Designing an antibody against a mycobacterial ferredoxin reductase

The target is the ferredoxin reductase component of 3-ketosteroid-9-alpha-monooxygenase from Mycobacteriaceae, possibly just one domain of it.

Target sequence: MFKSLDSDPFAAVVIEEDDSDQEPATAVVTLDGTTHEVRWPRSATLLDVLLDKGLDAPFSCREGHCGACAVLKKSGDVEMKINDVLEPSDLEEGLILGCQATPVSDSVEVTYDE

The site is largely made of loops and is rich in acidic residues. It includes much of P58–L72 and N83–L95, along with L31, D32 and the tail, Y112–E114. The binder is an antibody Fv with heavy and light chains.

Starting design: VH: QVQLVQSGAEVKKPGSSVKVSCKASGGSISNYIVSWVRQAPGQGLEWMGWIYPSSGSTNYAQKFQGRVIITADESSNTAYMELNSLKSEDTAVYYCAKERDRYYGGRRISSAMDMAIWGQGTMVTVSS VL: DIVLTQTPLSLPVSLGDQASISCRSSQSRGEILRRWRLHWYLQKPGQSPKLLIYKASNRASGVPDRFSGSGSGTDFTLKISRVEAEDLGVYFCSQLSDSASITFGAGTKLELK

Backbone model:
């Protein structure tokens, strides 16, 4: 899914390049009381772009089954590669999995704080 | 409908290891989190870790990191918990637990690690 | 790590009483995520724990409607409208953390006066 240089203490998360012609989306992310605007390439997950920016977004499995990466979507549209944990009622409430979500709309707003 | 049946009680000496099994029937452990939780006599519940059998992903409580190994065998529909370097403080009932069966669009969906299905528990006594 | 603080630790009741059990979470996330991650269990004497309420307010299969769960902010409440003998035991809350670990509260023992 993504490559990591885990033996190097300075290793960064590697985001796979999107070969789509689409312009990247904007992620508007509220985390621990601060709102960030982050460039969000169409093939990258929300979690990947947040971690690449050095933000302390929550996660564990990165596989769509543990739920640690769950976040509330306030606006915009995403699709999820894998979702083994959010029920239809959770999706209706606006929950998405940050480790699986990729942007469909041009702007997506999420919050960990509500 | 789904049942988790655990291996029988064990008496162990300090410094040894124990491996408890947890076999599911009436449903699969694949694509669900299986957790291990222990309870010392007269005490509360203490989460030890979980496994996602389909990928082999595990997560261990910090207290048990380095002493616990959680595994699963999908072909036998069985999860295992091994606790090493046993101490008298490890005397407890050990439970396996699985999250609710959920289906959406014909696919199994887990549920925020609610532990809906519990094994009967395995008493492990550590004494000299 | 999350700390779940249950109060009271012991709740003596008479059958037919209304009972209320509290679980306060130290998790820093917003209210929706805290609710989504919060579950309640009952352990009757000599038995395995059983799921009672999931995601703060949803009754598990077979759980009578005298049980209800709610939460606001960091505070979660389990209520029993009329305590019956089969309701006696220890109630635990649990919560999923940001790192996908699970914490249990210390438990509340519901017992006869």
């Amino acid at each position: 899914m993504f490559k990591s240089l885990d033996s190097d203490p300075f290793a960064a998360v590697v985001i796979e390049e999107d070969d789509s012609d689409q312009e990247p989306a904007t992620a508007v992310v509220t985390l621990d009381g601060t709102t960030h605007e982050v460039r969000w390439p169409r093939s990258a997950t929300l979690l990947d772009v947040l971690l690449d920016k050095g933000l302390d977004a929550p996660f564990s499995c990165r596989e769509g089954h543990c739920g640690a990466c769950a976040v509330l979507k306030k606006s915009g549209d995403v699709e999820m590669k894998i979702n083994d944990v959010l029920e239809p009622s959770d999706l209706e409430e606006g929950l998405i999995l940050g480790c699986q979500a990729t942007p469909v709309s041009d702007s997506v707003e999420v919050t960990y704080d509500e | 409908q789904v049942q988790l049946v655990q291996s029988g009680a064990e008496v162990k000496k300090p410094g040894s290891s124990v491996k408890v099994s947890c076999k599911a029937s009436g449903g699969s452990i694949s694509n669900y989190i299986v957790s291990w939780v222990r309870q010392a006599p007269g005490q509360g519940l203490e989460w030890m870790g979980w496994i996602y059998p389909s990928s082999g992903s595990t997560n261990y409580a910090q207290k048990f990191q380095g002493r616990v190994i959680i595994t699963a065998d999908e072909s036998s529909n069985t999860a295992y918990m091994e606790l090493n370097s046993l101490k008298s403080e490890d005397t407890a009932v050990y439970y396996c637990a699985k999250e609710r069966d959920r289906y959406y669009g014909g696919r199994r969906i887990s549920s925020a690690m609610d532990m809906a299905i519990w094994g009967q528990g395995t008493m492990v006594t550590v004494s000299s | 790590d999350i700390v779940l603080t249950q109060t009271p630790l012991s709740l003596p009741v008479s059958l037919g009483d209304q009972a209320s059990i509290s679980c306060r979470s130290s998790q820093s996330r917003g209210e929706i995520l805290r609710r989504w991650r919060l579950h309640w269990y009952l352990q009757k004497p000599g038995q395995s724990p059983k799921l009672l309420i999931y995601k703060a307010s949803n009754r598990a299969s077979g759980v009578p409607d005298r049980f209800s769960g709610s939460g606001s902010g960091t505070d979660f409440t389990l209520k029993i409208s009329r305590v019956e003998a089969e309701d006696l035991g220890v109630y635990f809350c649990s919560q999923l953390s940001d790192s996908a670990s699970i914490t249990f509260g210390a438990g509340t023992k519901l017992e006869l006066k």

Numbering runs sequentially along each chain, and residues not marked heavy or light belong to the target. All structures and binding effects here are computed, not measured. Each design modifies the reference, meaning the best design so far.

1. Is binding impaired by heavy N59S and R102P? Heavy N59 in CDR-H2 grazes S60, while heavy R102 in CDR-H3 lies against E87 and forms a salt bridge with it. Prediction: No, it is preserved, and the starting design remains the reference. The serine makes no lasting contact, but the proline still touches E87. Heavy Y104 gains a hydrogen bond to E87, which may offset the lost bridge.

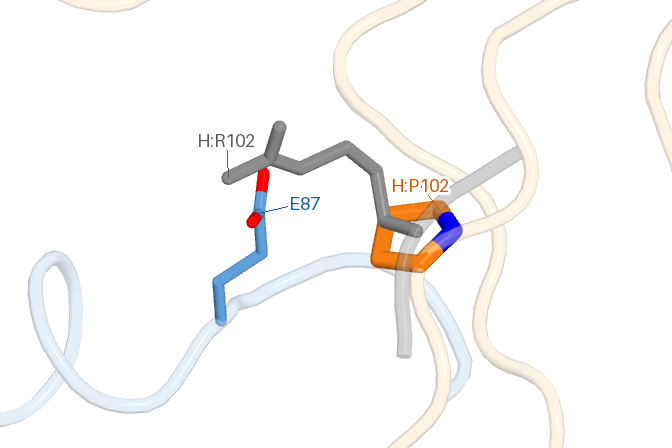
Heavy R102P beside E87, with the old side chain gray, the new one orange and target residues blue. Each close-up shows one of several predicted models, with close polar atoms joined by dashes; only those that persist from model to model count as bonds in the text.

2. Are heavy Y104M and light L33Y likely to harm binding? Heavy Y104 in CDR-H3 rests on P88, and light L33 in CDR-L1 sits against A70 and Y112. Prediction: Yes, likely harmful, so neither is kept. Both replacements retain those partners, and the methionine adds E87. However, heavy S110 loses a hydrogen bond to the D84 backbone and light I32 leaves E93. The fit may be disturbed, though by which substitution is unclear.

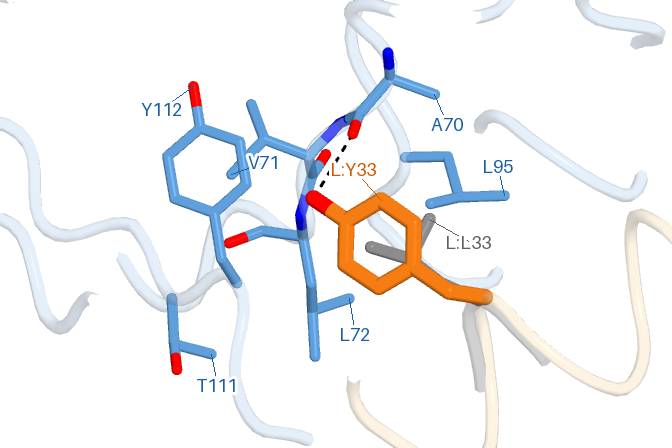
Light L33Y near A70, L72, L95 and Y112.

3. How would you describe the impact of heavy Y104W and light G30L? Heavy Y104 touches P88, and light G30 in CDR-L1 makes a backbone hydrogen bond with Y112. Prediction: Negative, most likely, and both are dropped. The tryptophan stays on P88. The leucine contacts L72 and T111–E114, but the backbone bonds from light 30 to Y112 and light E31 to E114 disappear. Its bulk may displace the tail, although the tryptophan could also contribute.

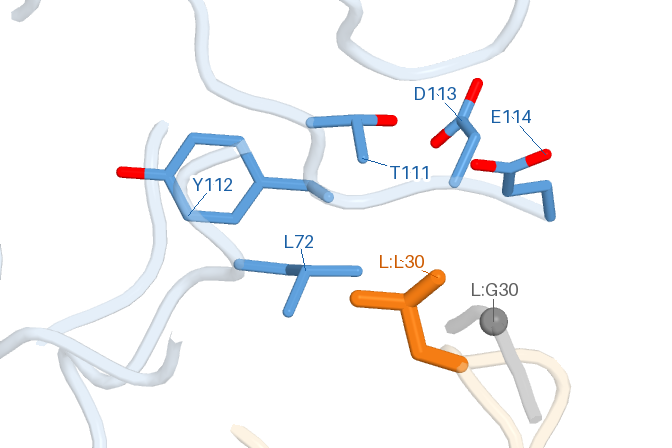
Light G30L beside L72 and T111–E114.

4. Were the binder to carry heavy R102M and light K55L, how would it fare? Heavy R102 forms a salt bridge with E87, and light K55 in CDR-L2 pairs with both E87 and D90. Prediction: Likely far worse than the reference, which stands. No reliable bound structure emerges. Removing both positive charges plausibly leaves these acids without enough partners. Design 1 tolerates losing heavy R102, which casts suspicion on light K55L, but that substitution is never tested alone.

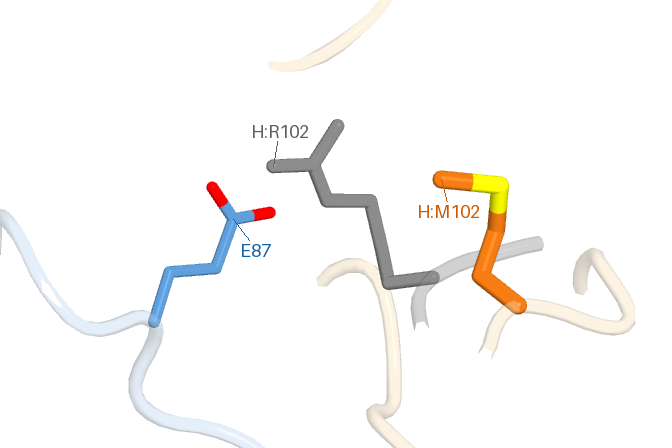
Heavy R102M and the target's E87.

5. How does heavy R100E look for binding? This CDR-H3 arginine forms a salt bridge with E87. Prediction: Promising; binding improves, and this becomes the reference. The glutamate has no persistent target contact, while heavy Y104 and I109 now meet E87, the tyrosine through a hydrogen bond. The loop may settle better, but the contacts do not fully explain a gain from reversing this charge.

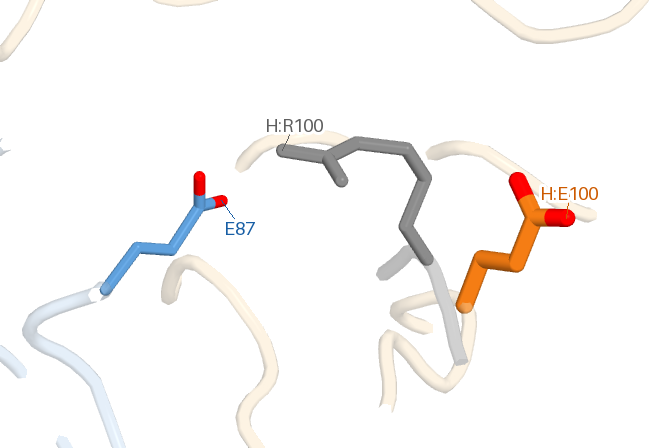
Heavy R100E near E87.

6. Is binding impaired by heavy S57T? This CDR-H2 serine hydrogen-bonds to E63. Prediction: No, it is preserved, and the reference is unchanged. Threonine makes the same bond, suggesting that a hydroxyl serves here with or without the extra methyl group.

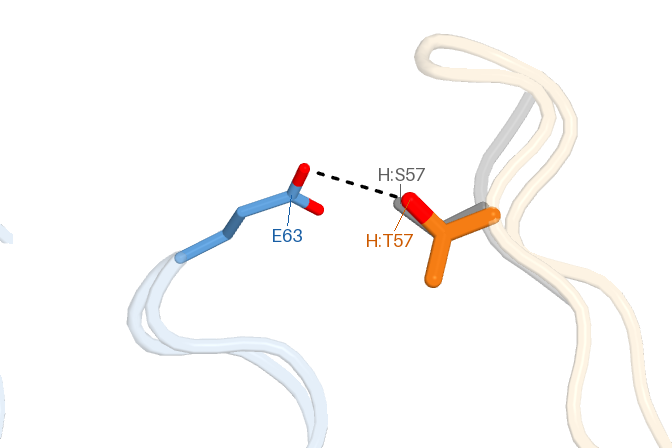
Heavy S57T beside E63.

7. Is light I32E likely to harm binding? This CDR-L1 isoleucine nestles against L72, L95 and E114, and its backbone bonds to that of E114. Prediction: Yes, likely very harmful, so it is discarded. The backbone bond survives, but the side-chain packing goes, and light L33 loses Y112. The glutamate also lies near E93, so charge repulsion probably compounds the loss of hydrophobic contact.

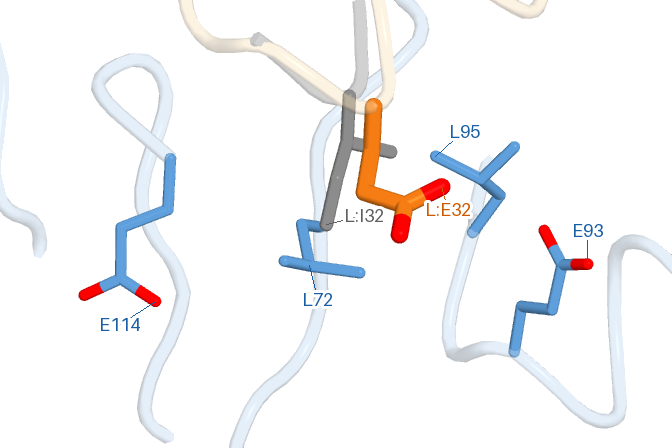
Light I32E among L72, E93, L95 and E114.

8. How would you describe the impact of light R29H? This CDR-L1 arginine forms a salt bridge with D32. Prediction: Negative, most likely, and the arginine stays. Histidine only brushes D32, Y112 and D113. Being shorter and mostly uncharged, it probably cannot replace the ion pair.

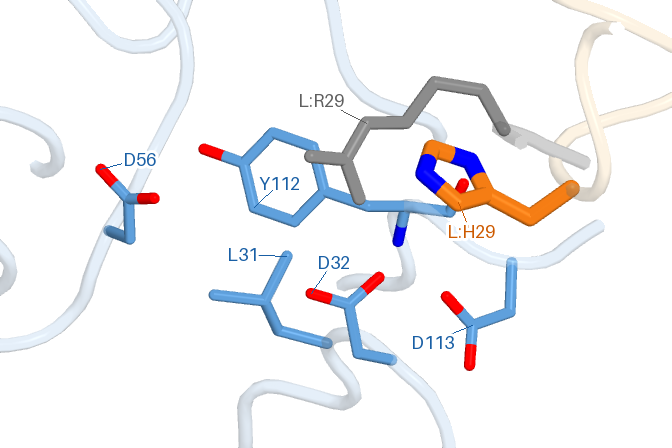
Light R29H near D32, Y112 and D113.

9. Were the binder to carry light I32Y and R35Y, how would it fare? In CDR-L1, light I32 contacts L72, L95 and E114, while light R35 forms a salt bridge with E93. Prediction: Likely far worse than the reference, so neither is adopted. Light Y32 keeps only the backbone bond to E114, and light Y35 finds no stable partner. Lost packing, as in design 7, may combine with the lost bridge, but their shares cannot be separated.

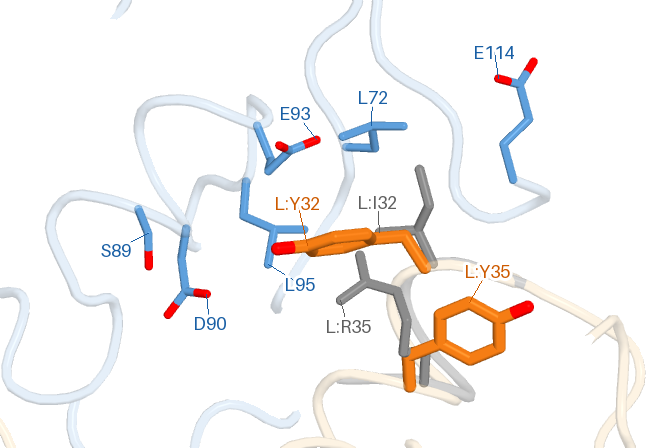
Light I32Y and R35Y near L72, E93, L95 and E114.

10. How does heavy E99R look for binding? This CDR-H3 glutamate has no regular contact with the target. Prediction: Promising; binding improves, and the new reference carries both heavy E99R and R100E. The arginine forms a salt bridge with E87, and heavy N59 gains a hydrogen bond to S60, although heavy I109 and S111 let go of E87. Replacing an acid with a base plausibly suits this acidic surface.

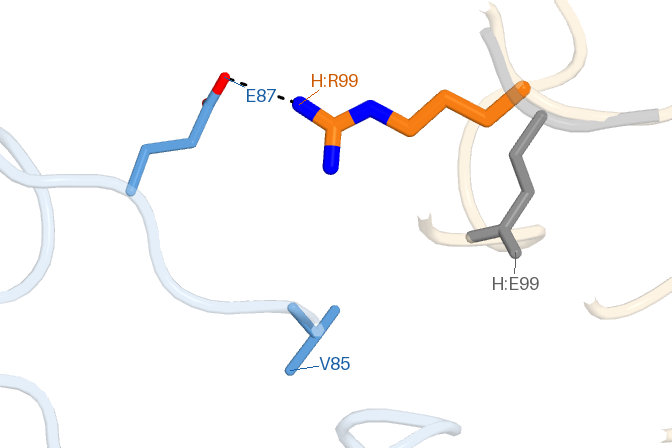
Heavy E99R near V85 and E87.

11. Is binding impaired by heavy I109S? This CDR-H3 isoleucine lies against F10, D84 and V85. Prediction: No, it is preserved, and design 10 remains the reference. The serine trades that packing for a hydrogen bond to the L86 backbone, while heavy R99 switches from E87 to the H65 backbone. These exchanges appear to balance.

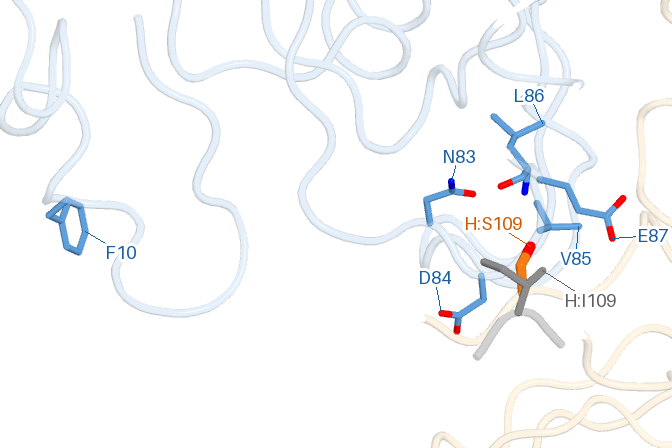
Heavy I109S near F10 and N83–E87.

12. Is light G30D likely to harm binding? The glycine makes a backbone hydrogen bond with Y112. Prediction: No, likely neutral, and it is not carried forward. Unlike the leucine in design 3, aspartate keeps that bond. It touches D113 and E114, bringing like charges together, and light E31 and I32 lose their backbone bonds to E114. A new salt bridge from light R29 to D113 may compensate.

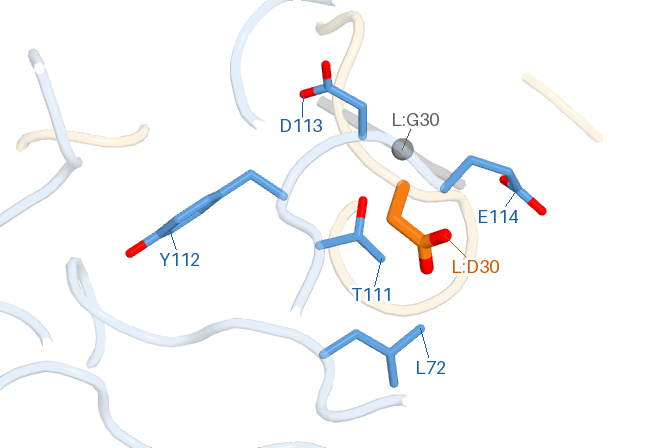
Light G30D beside Y112, D113 and E114.

13. How would you describe the impact of heavy Y52H and light L33A? Heavy Y52 in CDR-H2 leans on H65, and light L33 contacts A70 and Y112. Prediction: Negative, most likely, and both are set aside. The histidine still touches H65 and hydrogen-bonds to it. The alanine merely skims E114, and light I32 loses packing with E93 and E114. Reduced hydrophobic contact in CDR-L1 is a plausible cause, though neither substitution is isolated.

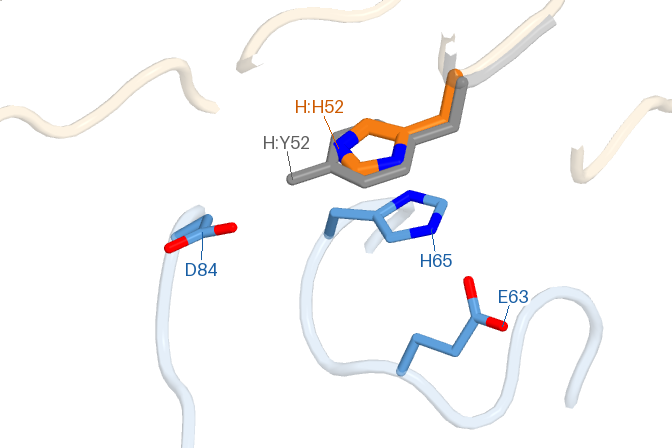
Heavy Y52H near E63, H65 and D84.

14. Were the binder to carry heavy S111N and M113A, how would it fare? In CDR-H3, heavy S111 touches V85 and heavy M113 touches C66. Prediction: Likely better than the reference, so both are kept. Neither new residue holds a target contact, and the bridge from heavy R99 to E87 disappears. The contacts do not explain the gain, and neither substitution can be credited alone.

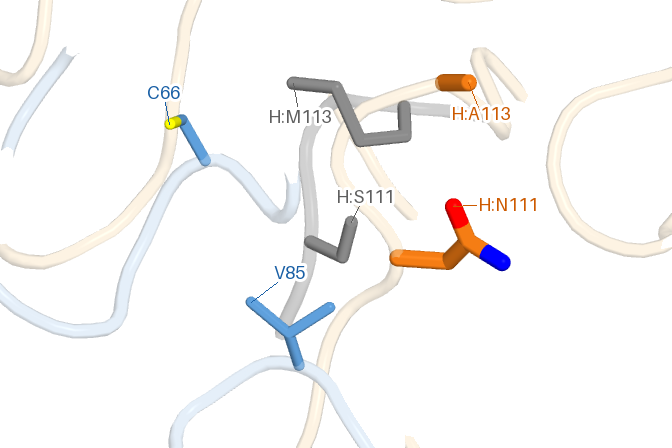
Heavy S111N and M113A near C66 and V85.

Design 14 is the best overall, combining heavy E99R, R100E, S111N and M113A. It is predicted to bind far better than the start, with a confidently modelled interface.

Final design: VH: QVQLVQSGAEVKKPGSSVKVSCKASGGSISNYIVSWVRQAPGQGLEWMGWIYPSSGSTNYAQKFQGRVIITADESSNTAYMELNSLKSEDTAVYYCAKREDRYYGGRRISNAADMAIWGQGTMVTVSS VL: DIVLTQTPLSLPVSLGDQASISCRSSQSRGEILRRWRLHWYLQKPGQSPKLLIYKASNRASGVPDRFSGSGSGTDFTLKISRVEAEDLGVYFCSQLSDSASITFGAGTKLELK

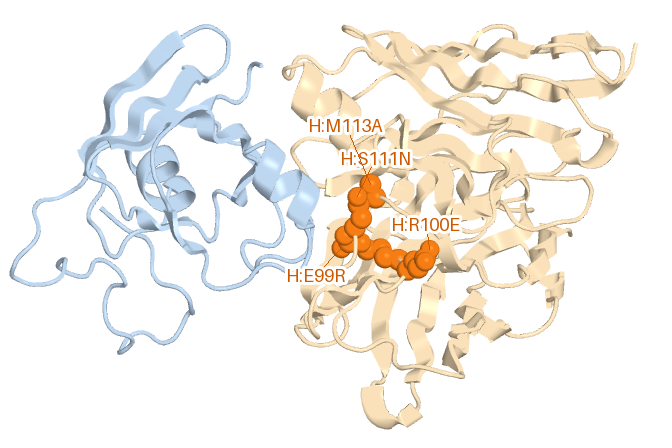
The final complex, with the target pale blue, the binder pale orange and side chains that differ from the start as orange spheres.

What does this target want from a binder? The predictions favor hydrophobic CDR-L1 side chains, with isoleucine at light 32 beside L72 and leucine at light 33 against A70 and Y112. They also favor positive partners for the acids: light R29 for D32 and, on evidence from paired substitutions, light R35 for E93 and light K55 for E87 and D90. Light W36, spanning A70, V85, L86 and L95, and heavy W50, against C66, look central but are untested. Either serine or threonine at heavy 57 serves E63.

CDR-H3 appears more adaptable. The predictions favor arginine at heavy 99, glutamate at heavy 100, and heavy N111 together with A113, so a salt bridge alone does not prove a residue's worth. They argue against an acid at light 32, histidine at light 29, and removing the charges of heavy R102 and light K55 together. More tentatively, they discourage aromatic rings at light 32, 33 and 35, leucine at light 30 and alanine at light 33.